The starting design is a 120-residue nanobody that sits against a mostly helical face of its target, a stress-response A/B barrel domain-containing protein from Tilletia. Every structure and every effect on binding described here is computed rather than measured.

Target sequence: MSTSEVIHCVYLKYNSDVSAEQQADVFRQFYELKDACKSSSGEPYIAKIQCGSENTSTEGAGKGFDHAFVVTFSSAEDVKYYVDEDPKHDEFKKFVKPLLADAFIFDFKPTTPDSTSPSA

Starting nanobody: QVQLVESGGALVQPGGSLRLSCAASGFTSSTGIMSWYRQAPGKEREWVAAIVVVGDGTSYEDSVKGRFTISRDDARNTVYLQMNSLKPEDTAVYYCARFDIVDQKLSTYWGQGTQVTVSS

In silico complex, binder last:
Amino acid sequence: MSTSEVIHCVYLKYNSDVSAEQQADVFRQFYELKDACKSSSGEPYIAKIQCGSENTSTEGAGKGFDHAFVVTFSSAEDVKYYVDEDPKHDEFKKFVKPLLADAFIFDFKPTTPDSTSPSA
Amino acid sequence: QVQLVESGGALVQPGGSLRLSCAASGFTSSTGIMSWYRQAPGKEREWVAAIVVVGDGTSYEDSVKGRFTISRDDARNTVYLQMNSLKPEDTAVYYCARFDIVDQKLSTYWGQGTQVTVSS
């Protein structure tokens, strides 16, 4: 039985007084969660973390967000554990919260939209 | 040797005020975060407020905004939580916490807690 992946997208905007060093610390500590977060059985469960510290888009629609993270989980159960139970994630959240001016989070299960267009 | 010591917990009437103190010693990092948490009997520990150790950053949980103020006195290495308009639901043990980056790893330190009781 396969379980559906969940993609956890996180975009962070820092308060204006947060230094480049502090931002780099958050960036590194987020990435480190891949190895630091363990399931209740002691096994790593985060499949992948991709991160970026610079918005390379030229479209002018970045809304001032500073960092982007895309986290891949193998199941919704892993996401729930990450959010509700994981002590390393909890520690990280407590560290980052006072540094943020804004955050945008969007989780999804990858889908392929139905092909409904007639192919003539 | 790092240490956090809370004080100021007391029994107060609804509508009253109280100031908690958290004296910090042995910390050398300038990138740390000091936070207050609270735990009511039979409930999970919840975040209340946080302040950066350098700069102006503060953050508050929604239910305490406008009633509680976190501040710091750098000369005394002390963080304060001024609690106004206290309600029975604010009854809890209040914990001070500090989150630092030490050797590129996130480290967490907790105080012993101080009891706040809001009751007629």

Numbering is sequential along each chain and follows no antibody scheme. In the model, the binder's Ile33 (CDR1) and Phe99, Ile101 and Leu106 (CDR3) gather around target Phe95. The binder's Ala50 and Ser59 (CDR2) cover target Pro98, while its framework aromatics Tyr37, Trp47 and Trp110 lie along target Lys94 and Lys97. Hydrogen bonds link binder Thr108 to target Glu91, the CDR3 backbone to target Gln29, and the CDR2 backbone to target Asp17. This design is the first baseline, and a mutant replaces the baseline only by outranking it.

True or false: compared with the baseline, F99Y with T108S changes predicted binding very little.

Prediction: True. In CDR3, Tyr99 keeps the phenylalanine's contacts with target Lys94 and Phe95 and also reaches Glu91. Binder Ser108 hydrogen-bonds to that glutamate, as threonine does. Preserving an aromatic ring and a small hydroxyl probably explains the tie, and neither mutation is kept.

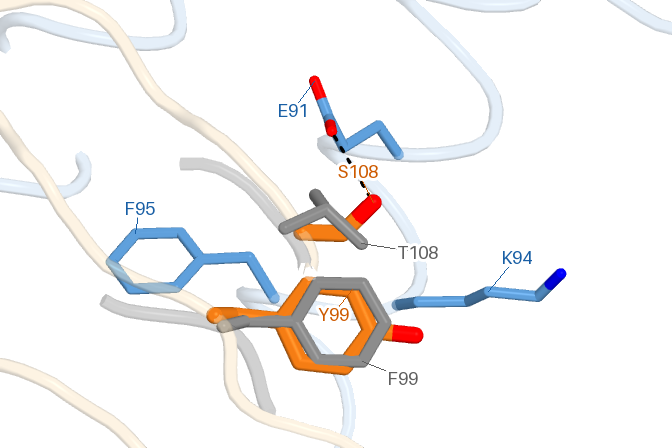
F99Y and T108S beside target Glu91, Lys94 and Phe95, with old side chains gray, new ones orange and target residues blue. The close-ups each come from a single predicted structure, whose polar contacts are dashed; only those that persist from model to model count as bonds in the text.

Before I put G55H with T108H on the order sheet, tell me: is it expected to hurt binding?

Prediction: Yes, binding suffers badly. In the baseline, Gly55 of CDR2 grazes target Asp17 and binder Thr108 hydrogen-bonds to target Glu91. The mutant cannot be placed reliably. Either histidine may be too bulky for its site, and both are dropped.

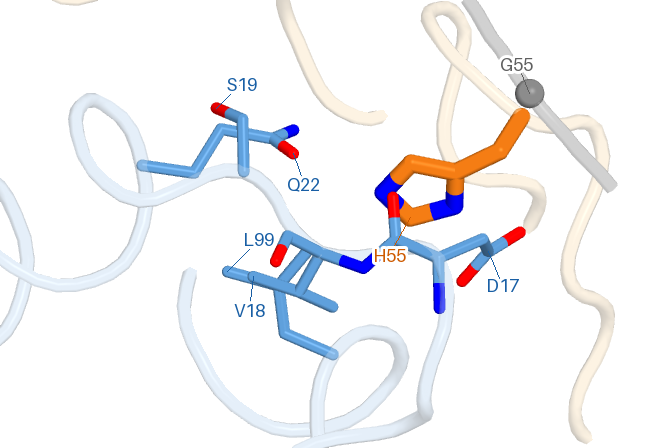
G55H, laid onto the baseline pose, near target Asp17, Val18 and Gln22.

Characterise the binding outcome of G55A with D56Y.

Prediction: Greatly impaired binding. Binder Asp56 makes a backbone hydrogen bond to target Asp17, although their negative charges lie close together. Tyrosine would remove that repulsion, yet no dependable complex emerges. The CDR2 turn may need the flexibility of Gly55, or it may lack room for a ring next door. The baseline stands.

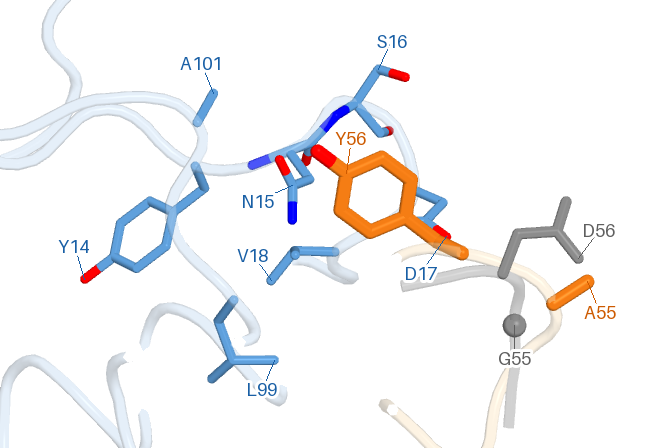
G55A and D56Y, superimposed on the baseline pose, near target Asn15, Ser16 and Asp17.

Would the mutant carrying I33V and S107H bind more weakly than the baseline, or more strongly?

Prediction: More strongly, most likely. Binder Val33 stays against target Phe95 and Pro98 but gives up Leu99, while His107 in CDR3, like the serine, only brushes target Glu91. Elsewhere, binder Trp47, Val52 and Ser59 gain contacts with target Lys94, Pro98 and Lys97 respectively, and binder Tyr37 leaves Lys94. The shorter valine may let its neighbours settle closer, though neither mutation is tested alone. Both enter the baseline.

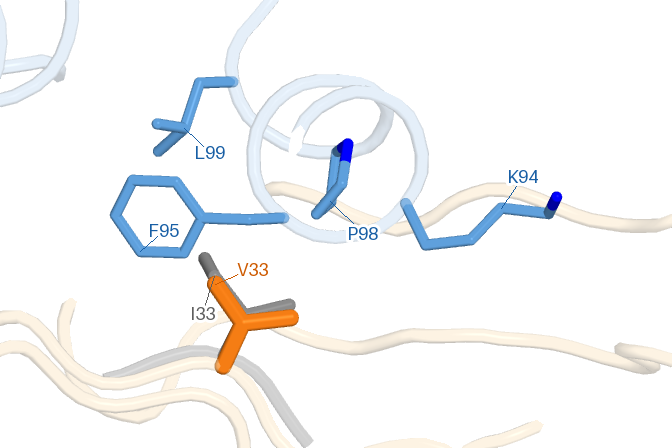
I33V beside target Lys94, Phe95, Pro98 and Leu99.

True or false: V52S with T108H leaves predicted binding much as it is.

Prediction: False; binding deteriorates sharply. In CDR2, Val52 rests on target Pro98 and Leu99, whereas serine trades that nonpolar contact for a hydrogen bond to target Gln22. Binder His108 loses the threonine's hydrogen bonds to target Glu91. Either loss could outweigh a new contact between binder Thr31 and target Asp25. Neither mutation is kept.

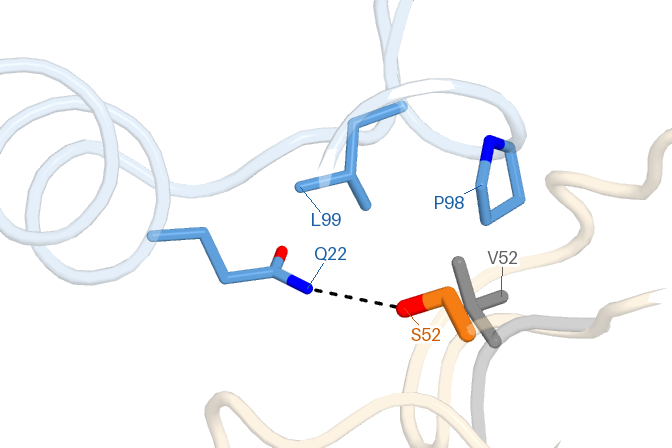
V52S with target Gln22, Pro98 and Leu99.

Before I order F99N with I101H, tell me: is it expected to hurt binding?

Prediction: No, it is essentially neutral. Binder Asn99 still meets target Phe95 but loses Glu91 and Lys94. Binder His101 keeps the isoleucine's contacts with target Asp25 and Phe95, loses Gln29 and adds a hydrogen bond to Asp25. Binder Ser30 also bonds to target Glu21, so polar gains may offset the lost packing. The baseline is unchanged.

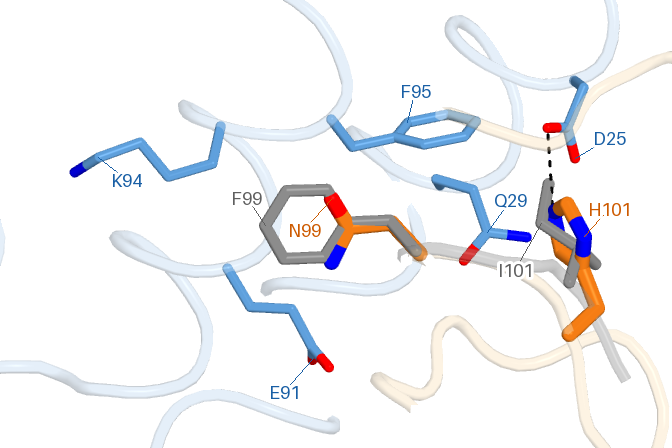
F99N and I101H among target Asp25, Gln29, Glu91, Lys94 and Phe95.

Characterise the binding outcome of S59N with L106A.

Prediction: Severely impaired binding. In the baseline, binder Ser59 touches target Lys97 and Pro98, and binder Leu106 nestles among target Glu91, Phe92 and Phe95. The mutant has no trustworthy placement. Alanine probably leaves that partly aromatic patch unfilled, although the asparagine may contribute. Both are discarded.

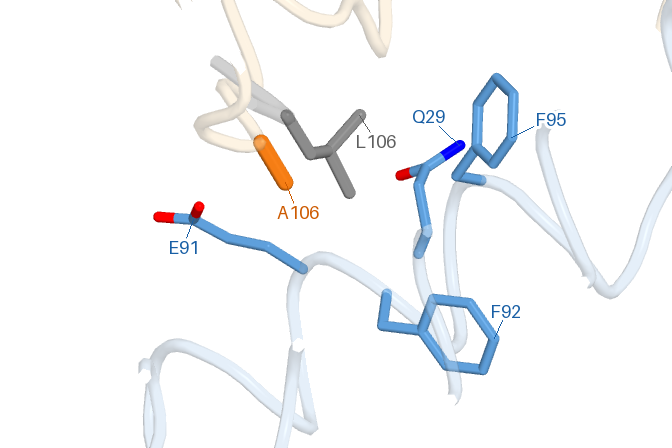
L106A beside target Gln29, Glu91, Phe92 and Phe95.

Would the mutant carrying G55Y and Q104Y bind more weakly than the baseline, or more strongly?

Prediction: Much more weakly, most likely. Binder Gly55 skims target Asp17, while Gln104 in CDR3 lies against target Arg28 and makes a backbone hydrogen bond to Gln29. With the tyrosines, the binding position becomes uncertain. Histidine, alanine and tyrosine at position 55 all accompany large predicted losses, suggesting that the turn needs glycine, though each comes with another mutation. The baseline stays.

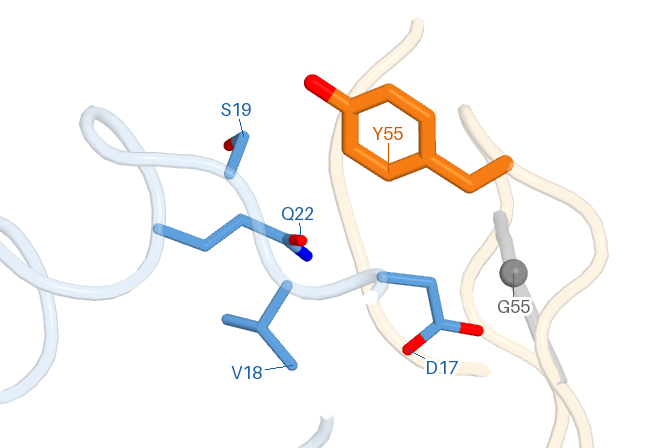
G55Y near target Asp17, Val18, Ser19 and Gln22.

True or false: compared with the baseline, I101Y with H107S changes predicted binding very little.

Prediction: False; binding falls steeply. Binder Ile101 fits between target Asp25, Gln29 and Phe95, whereas binder His107 hardly reaches target Glu91. No convincing arrangement is found for the mutant. Tyrosine may be too large for the isoleucine's niche, but H107S also undoes half of an earlier favorable pair. Neither is retained.

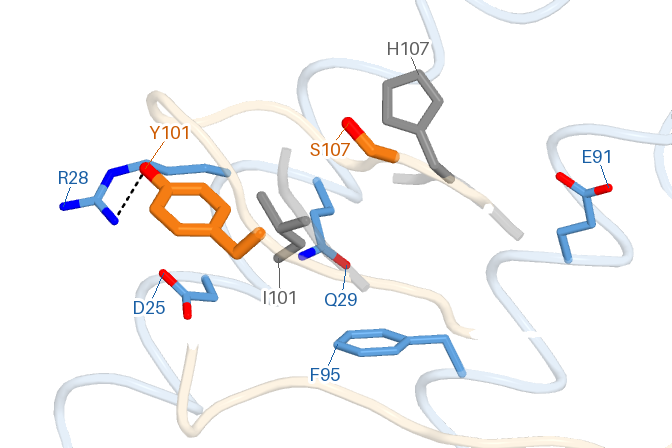
I101Y and H107S with target Asp25, Gln29, Glu91 and Phe95.

Before T31V with K105S goes on the order sheet, is it expected to hurt binding?

Prediction: No, it makes little difference. In CDR1, Thr31 leans on target Gln22, and valine makes only glancing contact with target Gln22, Asp25 and Phe95. Position 105 in CDR3 scarcely meets target Gln29 as either lysine or serine. Both side chains seem peripheral in this baseline, which stays in place.

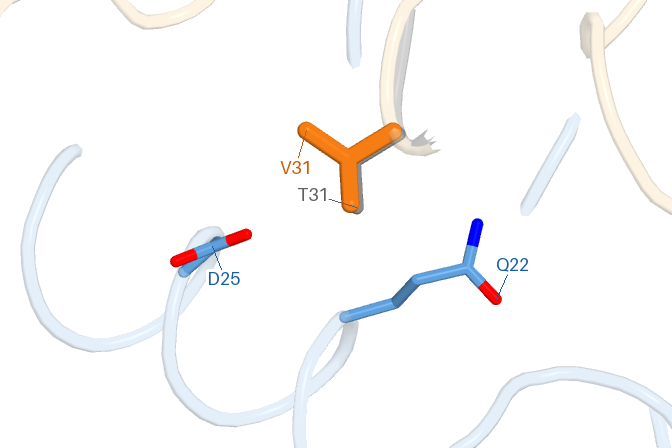
T31V beside target Gln22 and Asp25.

Characterise the binding outcome of F99K with I101Y.

Prediction: Heavily impaired binding. Binder Phe99 and Ile101 both press against target Phe95, and replacing them leaves the complex poorly defined. Lysine would bring a positive charge near target Lys94, but I101Y, which appears in an earlier large loss, could be enough by itself. Both are dropped.

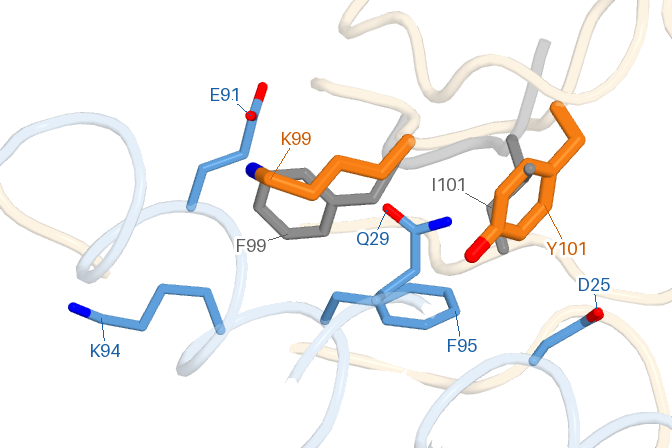
F99K and I101Y, laid onto the baseline pose, with target Asp25, Gln29, Lys94 and Phe95.

Would the mutant carrying V54I and K105P bind more weakly than the baseline, or more strongly?

Prediction: Far more weakly, most likely. Binder Val54 (CDR2) and Lys105 only graze target Gln22 and Gln29 respectively, and the mutant cannot be positioned with confidence, so contacts do not explain the loss. Proline might distort CDR3 between residues 104 and 106, which both make backbone hydrogen bonds to target Gln29. The baseline stands.

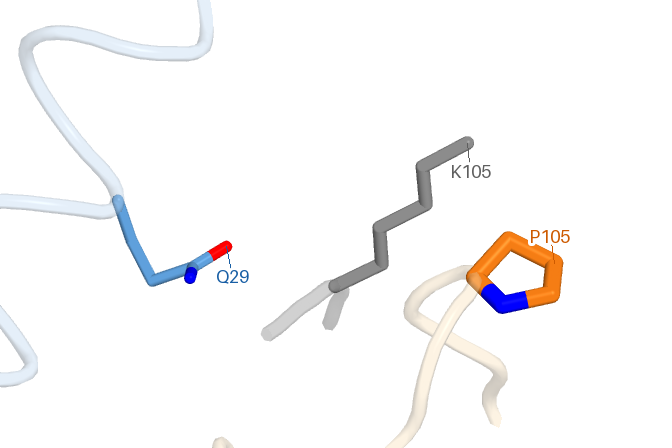
K105P, superimposed on the baseline pose, next to target Gln29.

True or false: I101Y with L106K makes very little difference to predicted binding.

Prediction: False; binding deteriorates. The nanobody adopts a different pose, in which both positions leave target Phe95. Binder Tyr101 now meets target Lys97, and binder Lys106 meets target Asn15 and Ala101. A bulky ring and a charge seem poorly suited to the patch that isoleucine and leucine cover, and neither is kept.

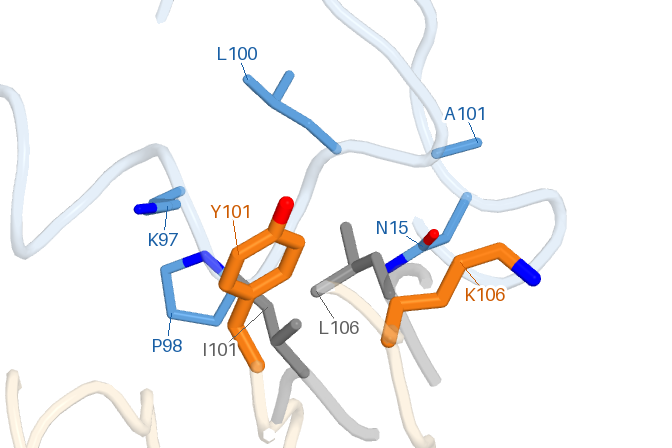
I101Y and L106K near target Asn15, Lys97 and Ala101, with the old binder laid onto the new pose.

Before I order S30G with S59F, tell me: is it expected to hurt binding?

Prediction: No, it actually helps. Binder Ser59 touches target Lys97 and Pro98, whereas phenylalanine spans target Asn15, Asp17, Val18, Pro98 and Leu99. The pose shifts, with binder Tyr37 gaining a hydrogen bond to the backbone of target Lys94 and binder Thr31 leaving target Gln22. The ring's wider coverage may help. Position 30 in CDR1 makes no lasting contact before or after, but glycine could alter the loop's shape. Both mutations join the baseline.

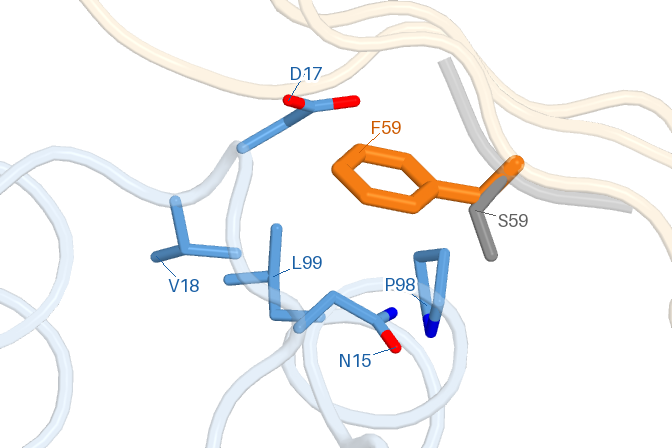
S59F with target Asn15, Asp17, Val18, Pro98 and Leu99, the old binder laid onto the new pose.

Characterise the binding outcome of F59S with I101Y.

Prediction: Greatly impaired binding. The binder loses the ring that bridges the target's Asp17 loop and Pro98, along with the isoleucine against target Phe95, and no reliable pose remains. Every mutant containing I101Y has ranked lower, which casts suspicion on the tyrosine without isolating it. The baseline is unchanged.

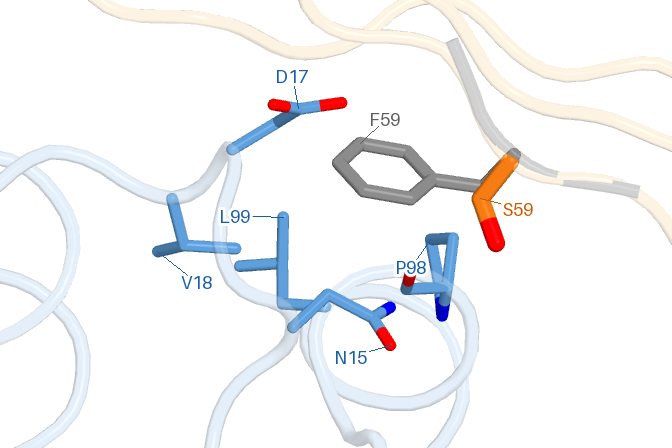
F59S, laid onto the baseline pose, near target Asn15, Asp17, Pro98 and Leu99.

Would the mutant carrying F59S and F99I bind more weakly than the baseline, or more strongly?

Prediction: More strongly, most likely. The pose shifts, and binder Ser59 returns to target Lys97 and Pro98. Binder Ile99 keeps the phenylalanine's contacts with target Lys94 and Phe95 and adds Glu91. Binder Thr31 gains target Gln22, Asp25 and Phe95, while binder Tyr37 lets go of Lys94. The compact isoleucine may allow CDR1 to approach more closely, though the two mutations are not separated. Both are carried forward.

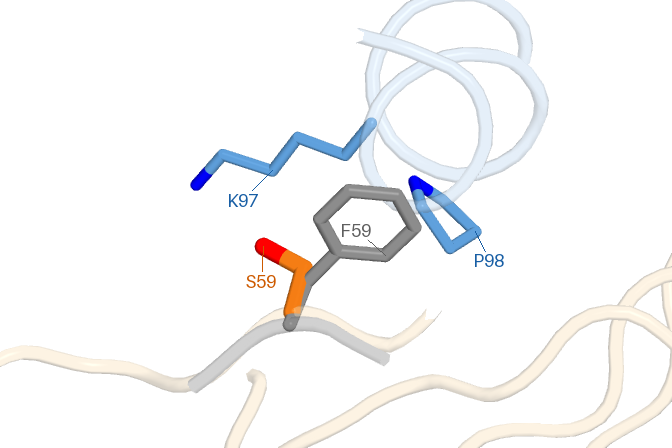
F59S beside target Lys97 and Pro98, with the old binder laid onto the new pose.

True or false: compared with the baseline, V52P with T108A changes predicted binding very little.

Prediction: False; binding deteriorates. Binder Pro52 covers target Pro98 and Leu99, as valine does, but binder Ala108 has no hydroxyl and the hydrogen bonds to target Glu91 disappear. Binder Thr31 also loses target Gln22 and Asp25, including a hydrogen bond to the latter. These polar losses are a plausible cause, although proline could also strain CDR2. Neither mutation is kept.

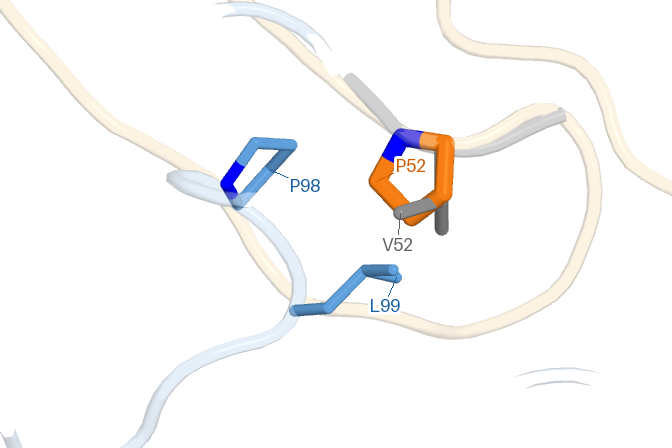
V52P against target Pro98 and Leu99.

The best design of the series carries S30G, I33V, F99I and S107H, with position 59 back at serine. It is predicted to bind far better than the starting design, and its interface is modelled with confidence.

Final nanobody: QVQLVESGGALVQPGGSLRLSCAASGFTSGTGVMSWYRQAPGKEREWVAAIVVVGDGTSYEDSVKGRFTISRDDARNTVYLQMNSLKPEDTAVYYCARIDIVDQKLHTYWGQGTQVTVSS

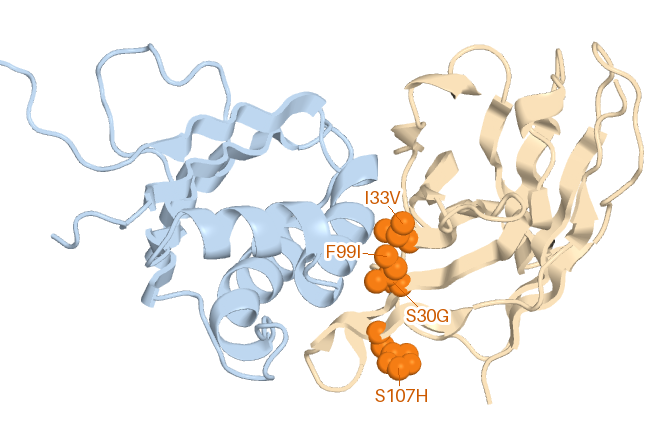
The whole final complex, with the target pale blue, the binder pale orange and the side chains that differ from the start shown as orange spheres.

Against this target, the predictions favor compact, branched side chains around target Phe95, supplied by binder Thr31, Val33, Ile99, Ile101 and Leu106. There is some latitude, since Tyr99, Val31 and the Asn99 and His101 pair each appear in neutral mutants. Target Pro98 is covered by binder Ala50, a nonpolar Val52, and position 59, where serine and phenylalanine both occur in improved designs. Framework Trp47 lies along target Lys94 and Lys97.

Around that core, the predictions favor a small hydroxyl at binder position 108 for target Glu91, a hydrogen bond from binder Thr31 to target Asp25, and loops that preserve the backbone hydrogen bonds to target Asp17, Gln22 and Gln29. Because all mutations come in pairs, the cautions are inferences. In the binder, the predictions argue against replacing Gly55, putting tyrosine at 101 or proline at 105, shrinking or charging Leu106, and removing the hydroxyl at 108.